# Substitutions in a nanobody against a Caldimicrobium Rieske protein

The target is a Rieske domain-containing protein from Caldimicrobium.

Target sequence: MKRRDFLKFLGFFSIGFFGFLGLQNLAYLSRPAPKKIFLSKSDLEKIKTLYLGEDFILVKKEIGYLSFSRRCPHLGCKLNFDPERELIVCPCHQSKFTLQGKFLEGPAKKDLRKIPSKLKDEGLEVELT

Starting nanobody, numbered sequentially rather than by an antibody scheme: QVQLVESGGGLVQSGDSLRLSCTASGRTFKILVMGWYRQAPGKRRELVADITIGGGTNYADSVKGRFTISRDNTKDTVYLQMNSLKPEDTAVYYCNAEWERSRDDYWGKGTQVTVSS

Predicted structure:
């Protein structure tokens, strides 16, 4: 192998290696930020027991709020509310959960996943992760 | 008036046993979940064990095989049998209850458990 061909070979590998590292960093930096949902003071005042969002459940407490994923820990079915028993229920296989997100019965056998929320003067911020 | 009254805490040596109890009162609805949590100095409160009205139990990994939770629904009382105690189990132990048709859960004042080596 001629010296010139070897140097071209080394330059080619160096460019490919740093290009690969750059693409990994760009992909990492390009990932979407966690989705944030905001409920205004007026939205919060309309809540009696709980609010069913698209991907989260918000339970009104005496002081503040508690939020959960709306996806059943069994198979990801969208959770609903049983107003007669005041339980969170999965329509797919009838898992039941308390308003604190505790598993009571059914195939899920896991508590609801808690989602971070921050109560502010202007409303509540829920961070979907 | 909701009340959760814990008892059975104390100072023991490593390897000893203790039994905690907590009696809940103040609401006429059923208690769906009763449980024990603990908080050591400088640490966050953590679940130790809970038990549903139907008898389903859940334990923290650190206590499995050593601690047993049970409840007596006729007395609205939950128990925690703590065997093979370790210094790492030293904490304030809090009772928690979740009543049917309640948006809030409720906490006892806590009972100190201290395990010396």
């Amino acid at each position: 192998m001629k010296r010139r061909d070897f140097l071209k070979f080394l330059g080619f590998f160096s460019i490919g290696f740093f290009g690969f590292l750059g693409l990994q960093n760009l992909a990492y930096l390009s990932r979407p930020a966690p989705k944030k949902i905001f409920l205004s003071k007026s939205d919060l005042e309309k809540i009696k027991t709980l609010y069913l969002g698209e991907d989260f459940i918000l339970v009104k407490k005496e002081i503040g709020y508690l939020s959960f994923s709306r996806r059943c820990p069994h198979l990801g079915c969208k959770l609903n509310f049983d107003p007669e028993r005041e339980l969170i229920v999965c329509p797919c296989h009838q898992s039941k959960f308390t308003l604190q997100g505790k598993f009571l019965e059914g195939p899920a056998k896991k508590d609801l996943r808690k989602i971070p929320s921050k109560l502010k003067d202007e409303g509540l911020e829920v961070e979907l992760t | 008036q909701v009340q959760l009254v814990e008892s059975g805490g104390g100072l023991v040596q490593s390897g000893d046993s203790l039994r905690l109890s907590c009696t809940a009162s103040g609401r006429t609805f059923k208690i769906l979940v009763m449980g024990w949590y603990r908080q050591a100095p400088g640490k966050r409160r953590e679940l130790v064990a809970d038990i549903t009205i139907g008898g389903g139990t859940n334990y923290a990994d650190s206590v499995k095989g050593r601690f047993t939770i049970s409840r007596d629904n006729t007395k609205d009382t939950v128990y925690l049998q703590m065997n093979s105690l370790k210094p790492e189990d030293t904490a304030v132990y809090y009772c928690n209850a979740e009543w049917e048709r309640s948006r809030d859960d409720y906490w006892g004042k806590g009972t100190q458990v201290t395990v010396s080596s």

All structures and binding effects here are predicted by computation, not measured at the bench.

## T52F/D105E

In terms of predicted binding, T52F/D105E makes the nanobody far inferior to the starting design, which remains the current lead. Originally, T52 in CDR2 rests against target L104, while D105 in CDR3 forms a salt bridge with target K61 and leans on target Q100. The variant cannot be placed reliably on the target, so there are no new contacts to read. The phenyl ring may be too bulky, or the longer acid misplaced, but the effects cannot be separated.

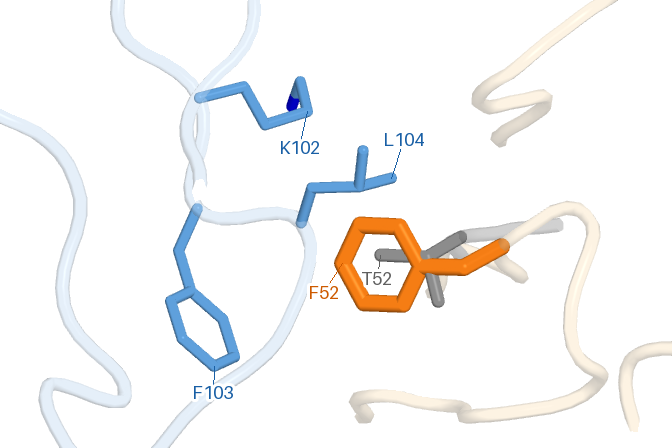
T52F beside target K102, F103 and L104, with the old side chain in gray, the new one in orange and target residues in blue. Only one of the repeated predictions is pictured each time, with dashes for its possible hydrogen bonds; a bond that most other predictions lack is treated as absent in the text.

## L32I

The modelled interface after L32I is much less stable, and the substitution is dropped. L32 in CDR1 lies against target T98 and L104. Isoleucine reaches only T98, and binder E98 also loses its contact with target K102. The two side chains have the same volume, so the likely problem is shape: isoleucine branches closer to the backbone.

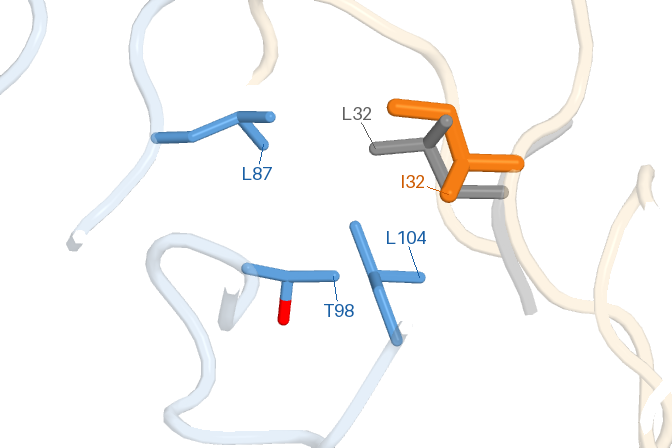
L32I with target L87, T98 and L104.

## E100K/D104R

According to the prediction, the E100K/D104R variant binds far worse than the current lead. Binder position 100 only grazes target R85, as either residue. Binder D104 touches target K61 and E62 and hydrogen-bonds to the E62 backbone. Arginine gains a salt bridge with E62 and a backbone hydrogen bond to target Q100, but gives up K61 and the E62 backbone. Reversing two CDR3 charges near the target's basic K61 and R85 may cost more than the new bridge returns. Neither substitution can be blamed alone, and neither is kept.

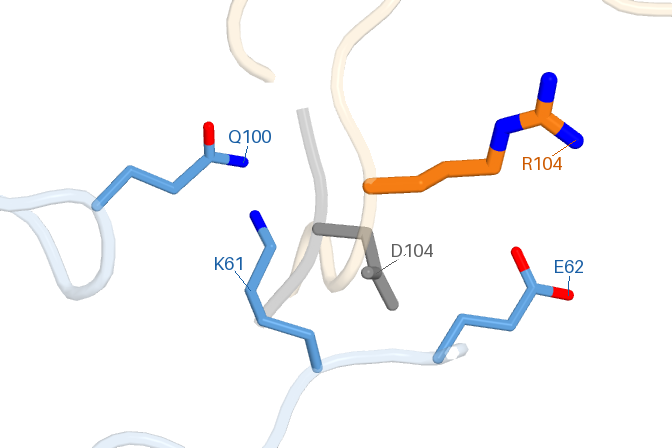
D104R with target K61, E62 and Q100.

## R101K/D104E

Predicted binding under R101K/D104E is improved, and this design becomes the current lead. Where binder R101 contacts just target E86, lysine lies along both R85 and E86 and hydrogen-bonds to the target backbone at E84. At binder position 104, the longer glutamate forms a salt bridge with target K61 and keeps the bond to the E62 backbone, though it still sits near that residue's negative charge. Binder R103 loses its hydrogen bond to the target K48 backbone. Both CDR3 substitutions add plausible interactions, so either or both may be responsible.

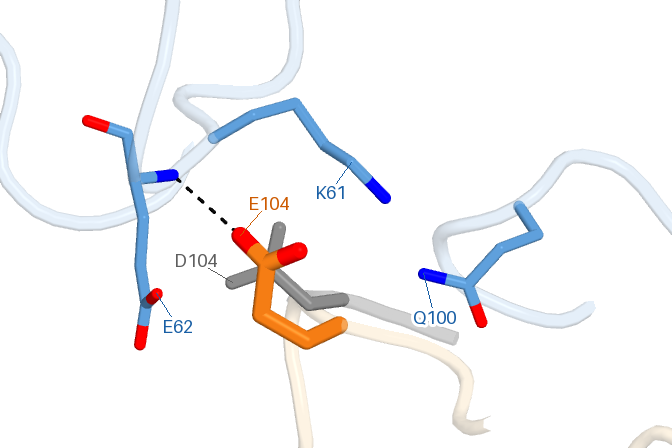
D104E with target K61, E62 and Q100.

## E98Q

Now, when it comes to E98Q, computed binding gets worse, so the current lead stands. E98 in CDR3 hydrogen-bonds to target T98 and lies against target Q100 and K102. Glutamine keeps T98 and Q100 but lets go of K102, which also loses its hydrogen bond from framework Y37 of the binder. Binder D105 slips off target Q100 as well. Since the amide is nearly the same shape as the acid, the negative charge near K102 probably matters.

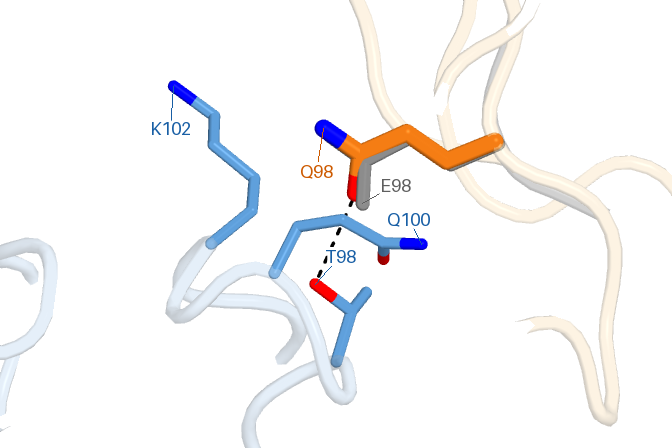
E98Q with target T98, Q100 and K102.

## D105S

For binding the target, D105S is expected to make the nanobody inferior to the current lead, and it is not kept. In the lead, binder D105 rests against target Q100. Serine does the same, and binder R103 regains its bond to the target K48 backbone, so the contacts do not explain the decline. A longer-range attraction between the aspartate and target K61 is one possibility.

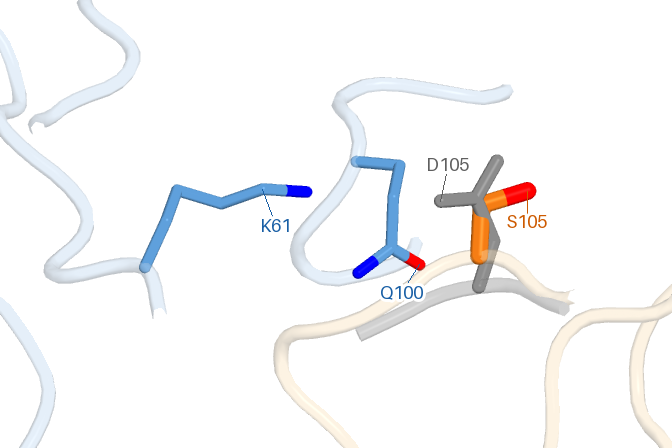
D105S with target K61 and Q100.

## S102G

After S102G, the interface is predicted to be less stable, so serine stays. This CDR3 residue only brushes target E86, L99 and Q100, and glycine still brushes E86 and L99. Next door, however, binder K101 comes away from target R85. Glycine allows more backbone conformations, which suggests that serine helps by holding the loop in shape.

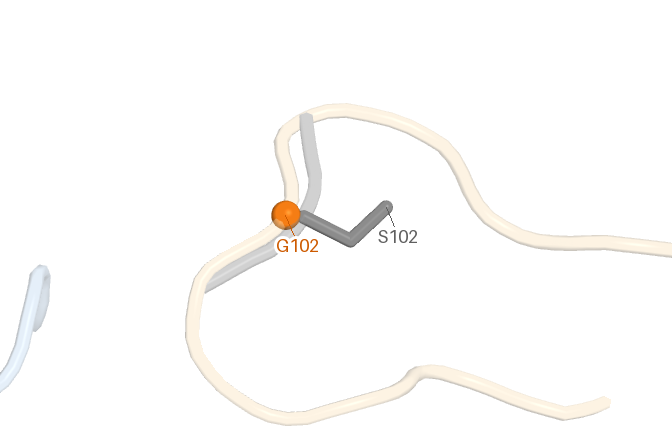
S102G, with no target residue close enough to be drawn.

## E104W

The prediction has the E104W variant binding far worse than the current lead, and it is discarded. Tryptophan still lies against target K61 and E62, but without the glutamate's salt bridge to K61 or its hydrogen bond to the E62 backbone. The losses spread along CDR3: R103 gives up its hydrogen bonds with target K60 and K61, and K101 its contact with target R85. A large aromatic surface seems a poor replacement for polar interactions with this charged target loop.

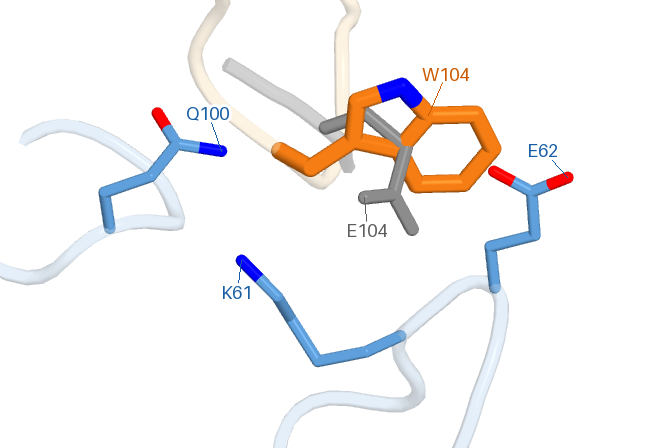
E104W with target K61, E62 and Q100.

## L32F

Modelled binding under L32F is severely impaired, and leucine is retained. Whereas the leucine nestles against target T98 and L104, the phenylalanine design has no trustworthy bound arrangement to inspect. Taken with L32I, this suggests a closely fitted site where being hydrophobic is not enough.

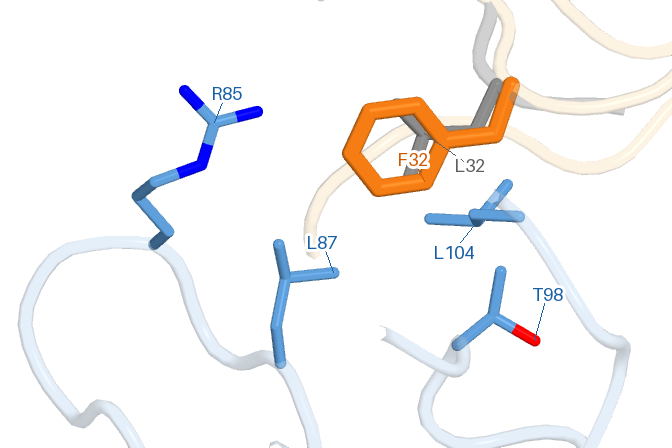
L32F with target R85, L87, T98 and L104.

## E98D

With E98D, predicted binding gets better, and the substitution joins R101K/D104E in the current lead. Aspartate keeps the hydrogen bond to target T98 and the contact with target Q100. It no longer lies against target K102, but now sits snugly against T98. E98Q also loses the K102 contact and fares worse, so direct contact with that lysine is unlikely to be decisive. More plausibly, the site favors a negative charge, and the shorter acid fits better.

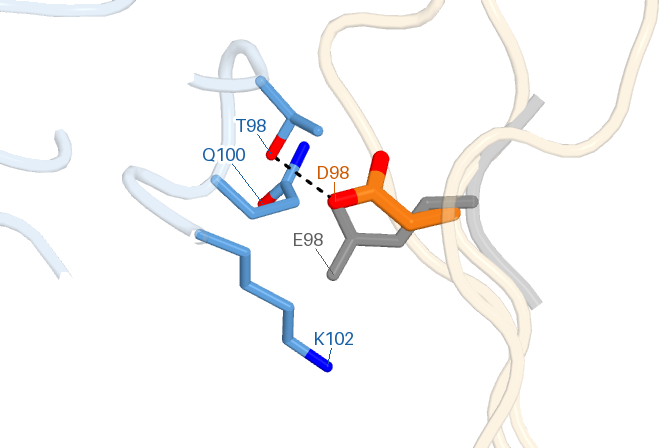
E98D with target T98, Q100 and K102.

## N96Y

In terms of computed binding, N96Y leaves the nanobody about on par with the current lead, and it is not adopted. N96, at the base of CDR3, hydrogen-bonds to target K102. Tyrosine makes only glancing contact with target Q100 and K102, while the backbone of binder S102 gains a hydrogen bond to Q100. That gain may offset the loss, or the asparagine's bond may contribute little.

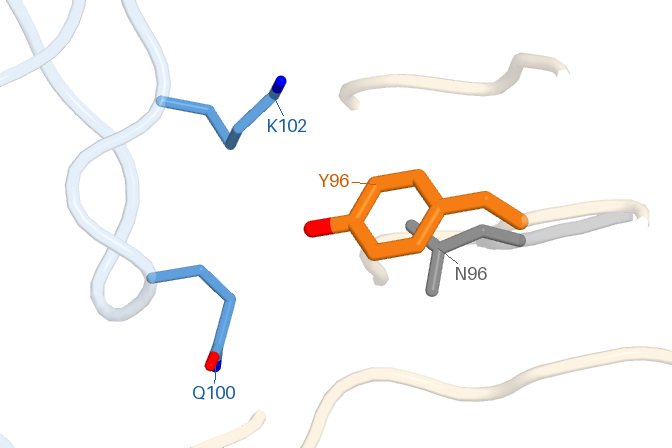
N96Y with target Q100 and K102.

## E100D

The interface after E100D is less stable in the model, so glutamate stays. Either acid at this CDR3 position only skims target R85, but with aspartate the neighboring binder K101 loses its contact with R85. The same loss accompanies S102G and E104W, hinting that the seating of K101 matters and depends on the loop around it.

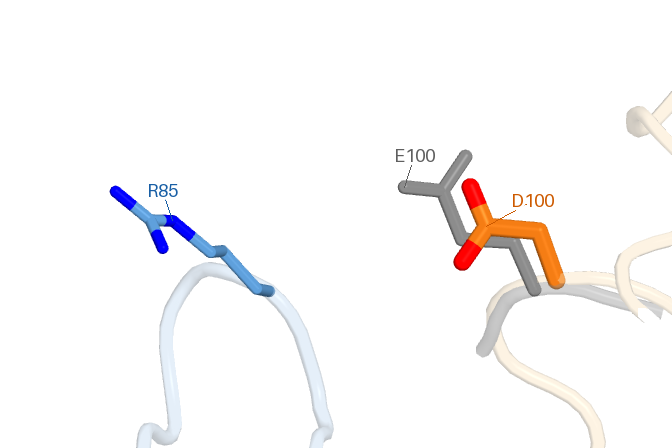
E100D with target R85.

## D98S

By the prediction, the D98S variant binds far worse than the current lead, which keeps its aspartate. Serine hydrogen-bonds to target Q100 but gives up both the hydrogen bond and the close fit with target T98. Binder R103 also rearranges, gaining target K48 and L99 while losing its backbone bond to target K61. Serine lacks both the charge and the T98 bond, which may be why it suffers more than glutamine, which retains that bond.

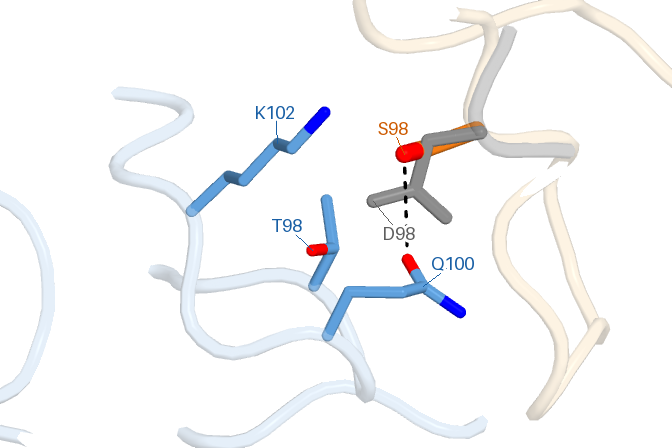
D98S with target T98, Q100 and K102.

## R103T

Binding under R103T is predicted to be roughly preserved, and the current lead is unchanged. R103 in CDR3 lies against target T49 and K60, hydrogen-bonds to the K60 backbone, and uses its own backbone to bond with target K61. Threonine rests against target V59 instead, keeps those hydrogen bonds and adds a backbone bond to target Q100. Binder D105 also recovers its salt bridge with K61. The main-chain interactions appear to matter more here than the arginine's length or charge.

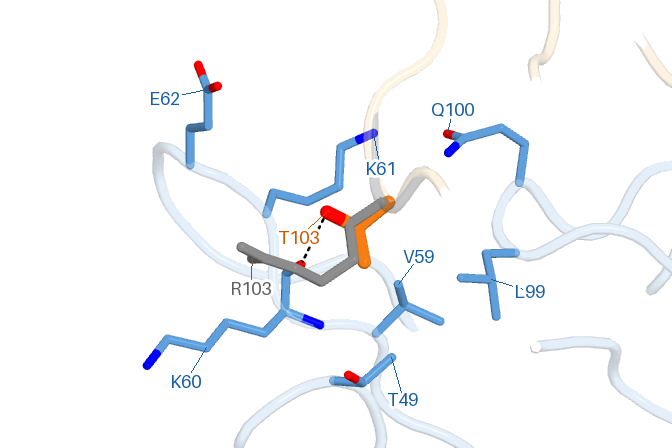
R103T with target T49, V59, K60, K61, E62, L99 and Q100.

## L32M

When it comes to L32M, expected binding gets worse, and the substitution is not kept. Methionine holds on to target L104 but loses target T98, the reverse of isoleucine. Leucine's branched tip seems suited to touching both at once.

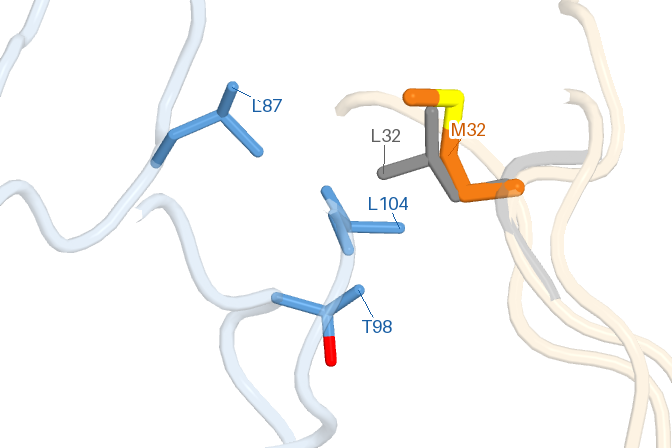
L32M with target L87, T98 and L104.

## What this target wants from a binder

The best design overall is E98D/R101K/D104E, which is predicted to bind better than the start and has a confidently modelled interface.

Final sequence: QVQLVESGGGLVQSGDSLRLSCTASGRTFKILVMGWYRQAPGKRRELVADITIGGGTNYADSVKGRFTISRDNTKDTVYLQMNSLKPEDTAVYYCNADWEKSREDYWGKGTQVTVSS

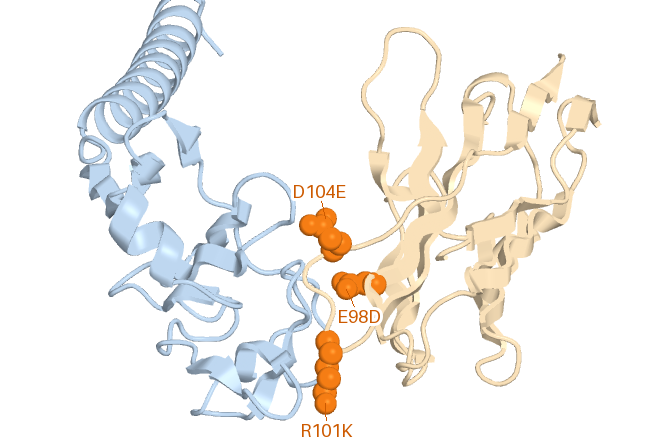
The final complex, with the target in pale blue, the binder in pale orange and the E98D/R101K/D104E side chains as orange spheres.

The predictions favor an interface carried mainly by CDR3. Binder position 98 does best with a short acid that hydrogen-bonds to target T98. Lysine at binder 101, along target E84 to E86, and glutamate at binder 104, bridging to target K61, are favored as a pair. Around them, binder E100, S102 and D105 are worth keeping despite their modest contacts. Binder position 103 accepts threonine, with its backbone interactions intact, and position 96 tolerates tyrosine.

Outside CDR3, the predictions favor leucine at binder 32, spanning target T98 and L104, over isoleucine, methionine or phenylalanine. Binder T52 also meets target L104, and binder V33 and Y37 meet target K102, though none is tested alone.

The predictions argue against removing the negative charge at binder 98, 104 or 105, shortening the acid at 100, placing glycine at 102, or making the paired substitutions T52F/D105E and E100K/D104R. The modelled gains come from keeping each charge and adjusting the reach of the side chain that carries it.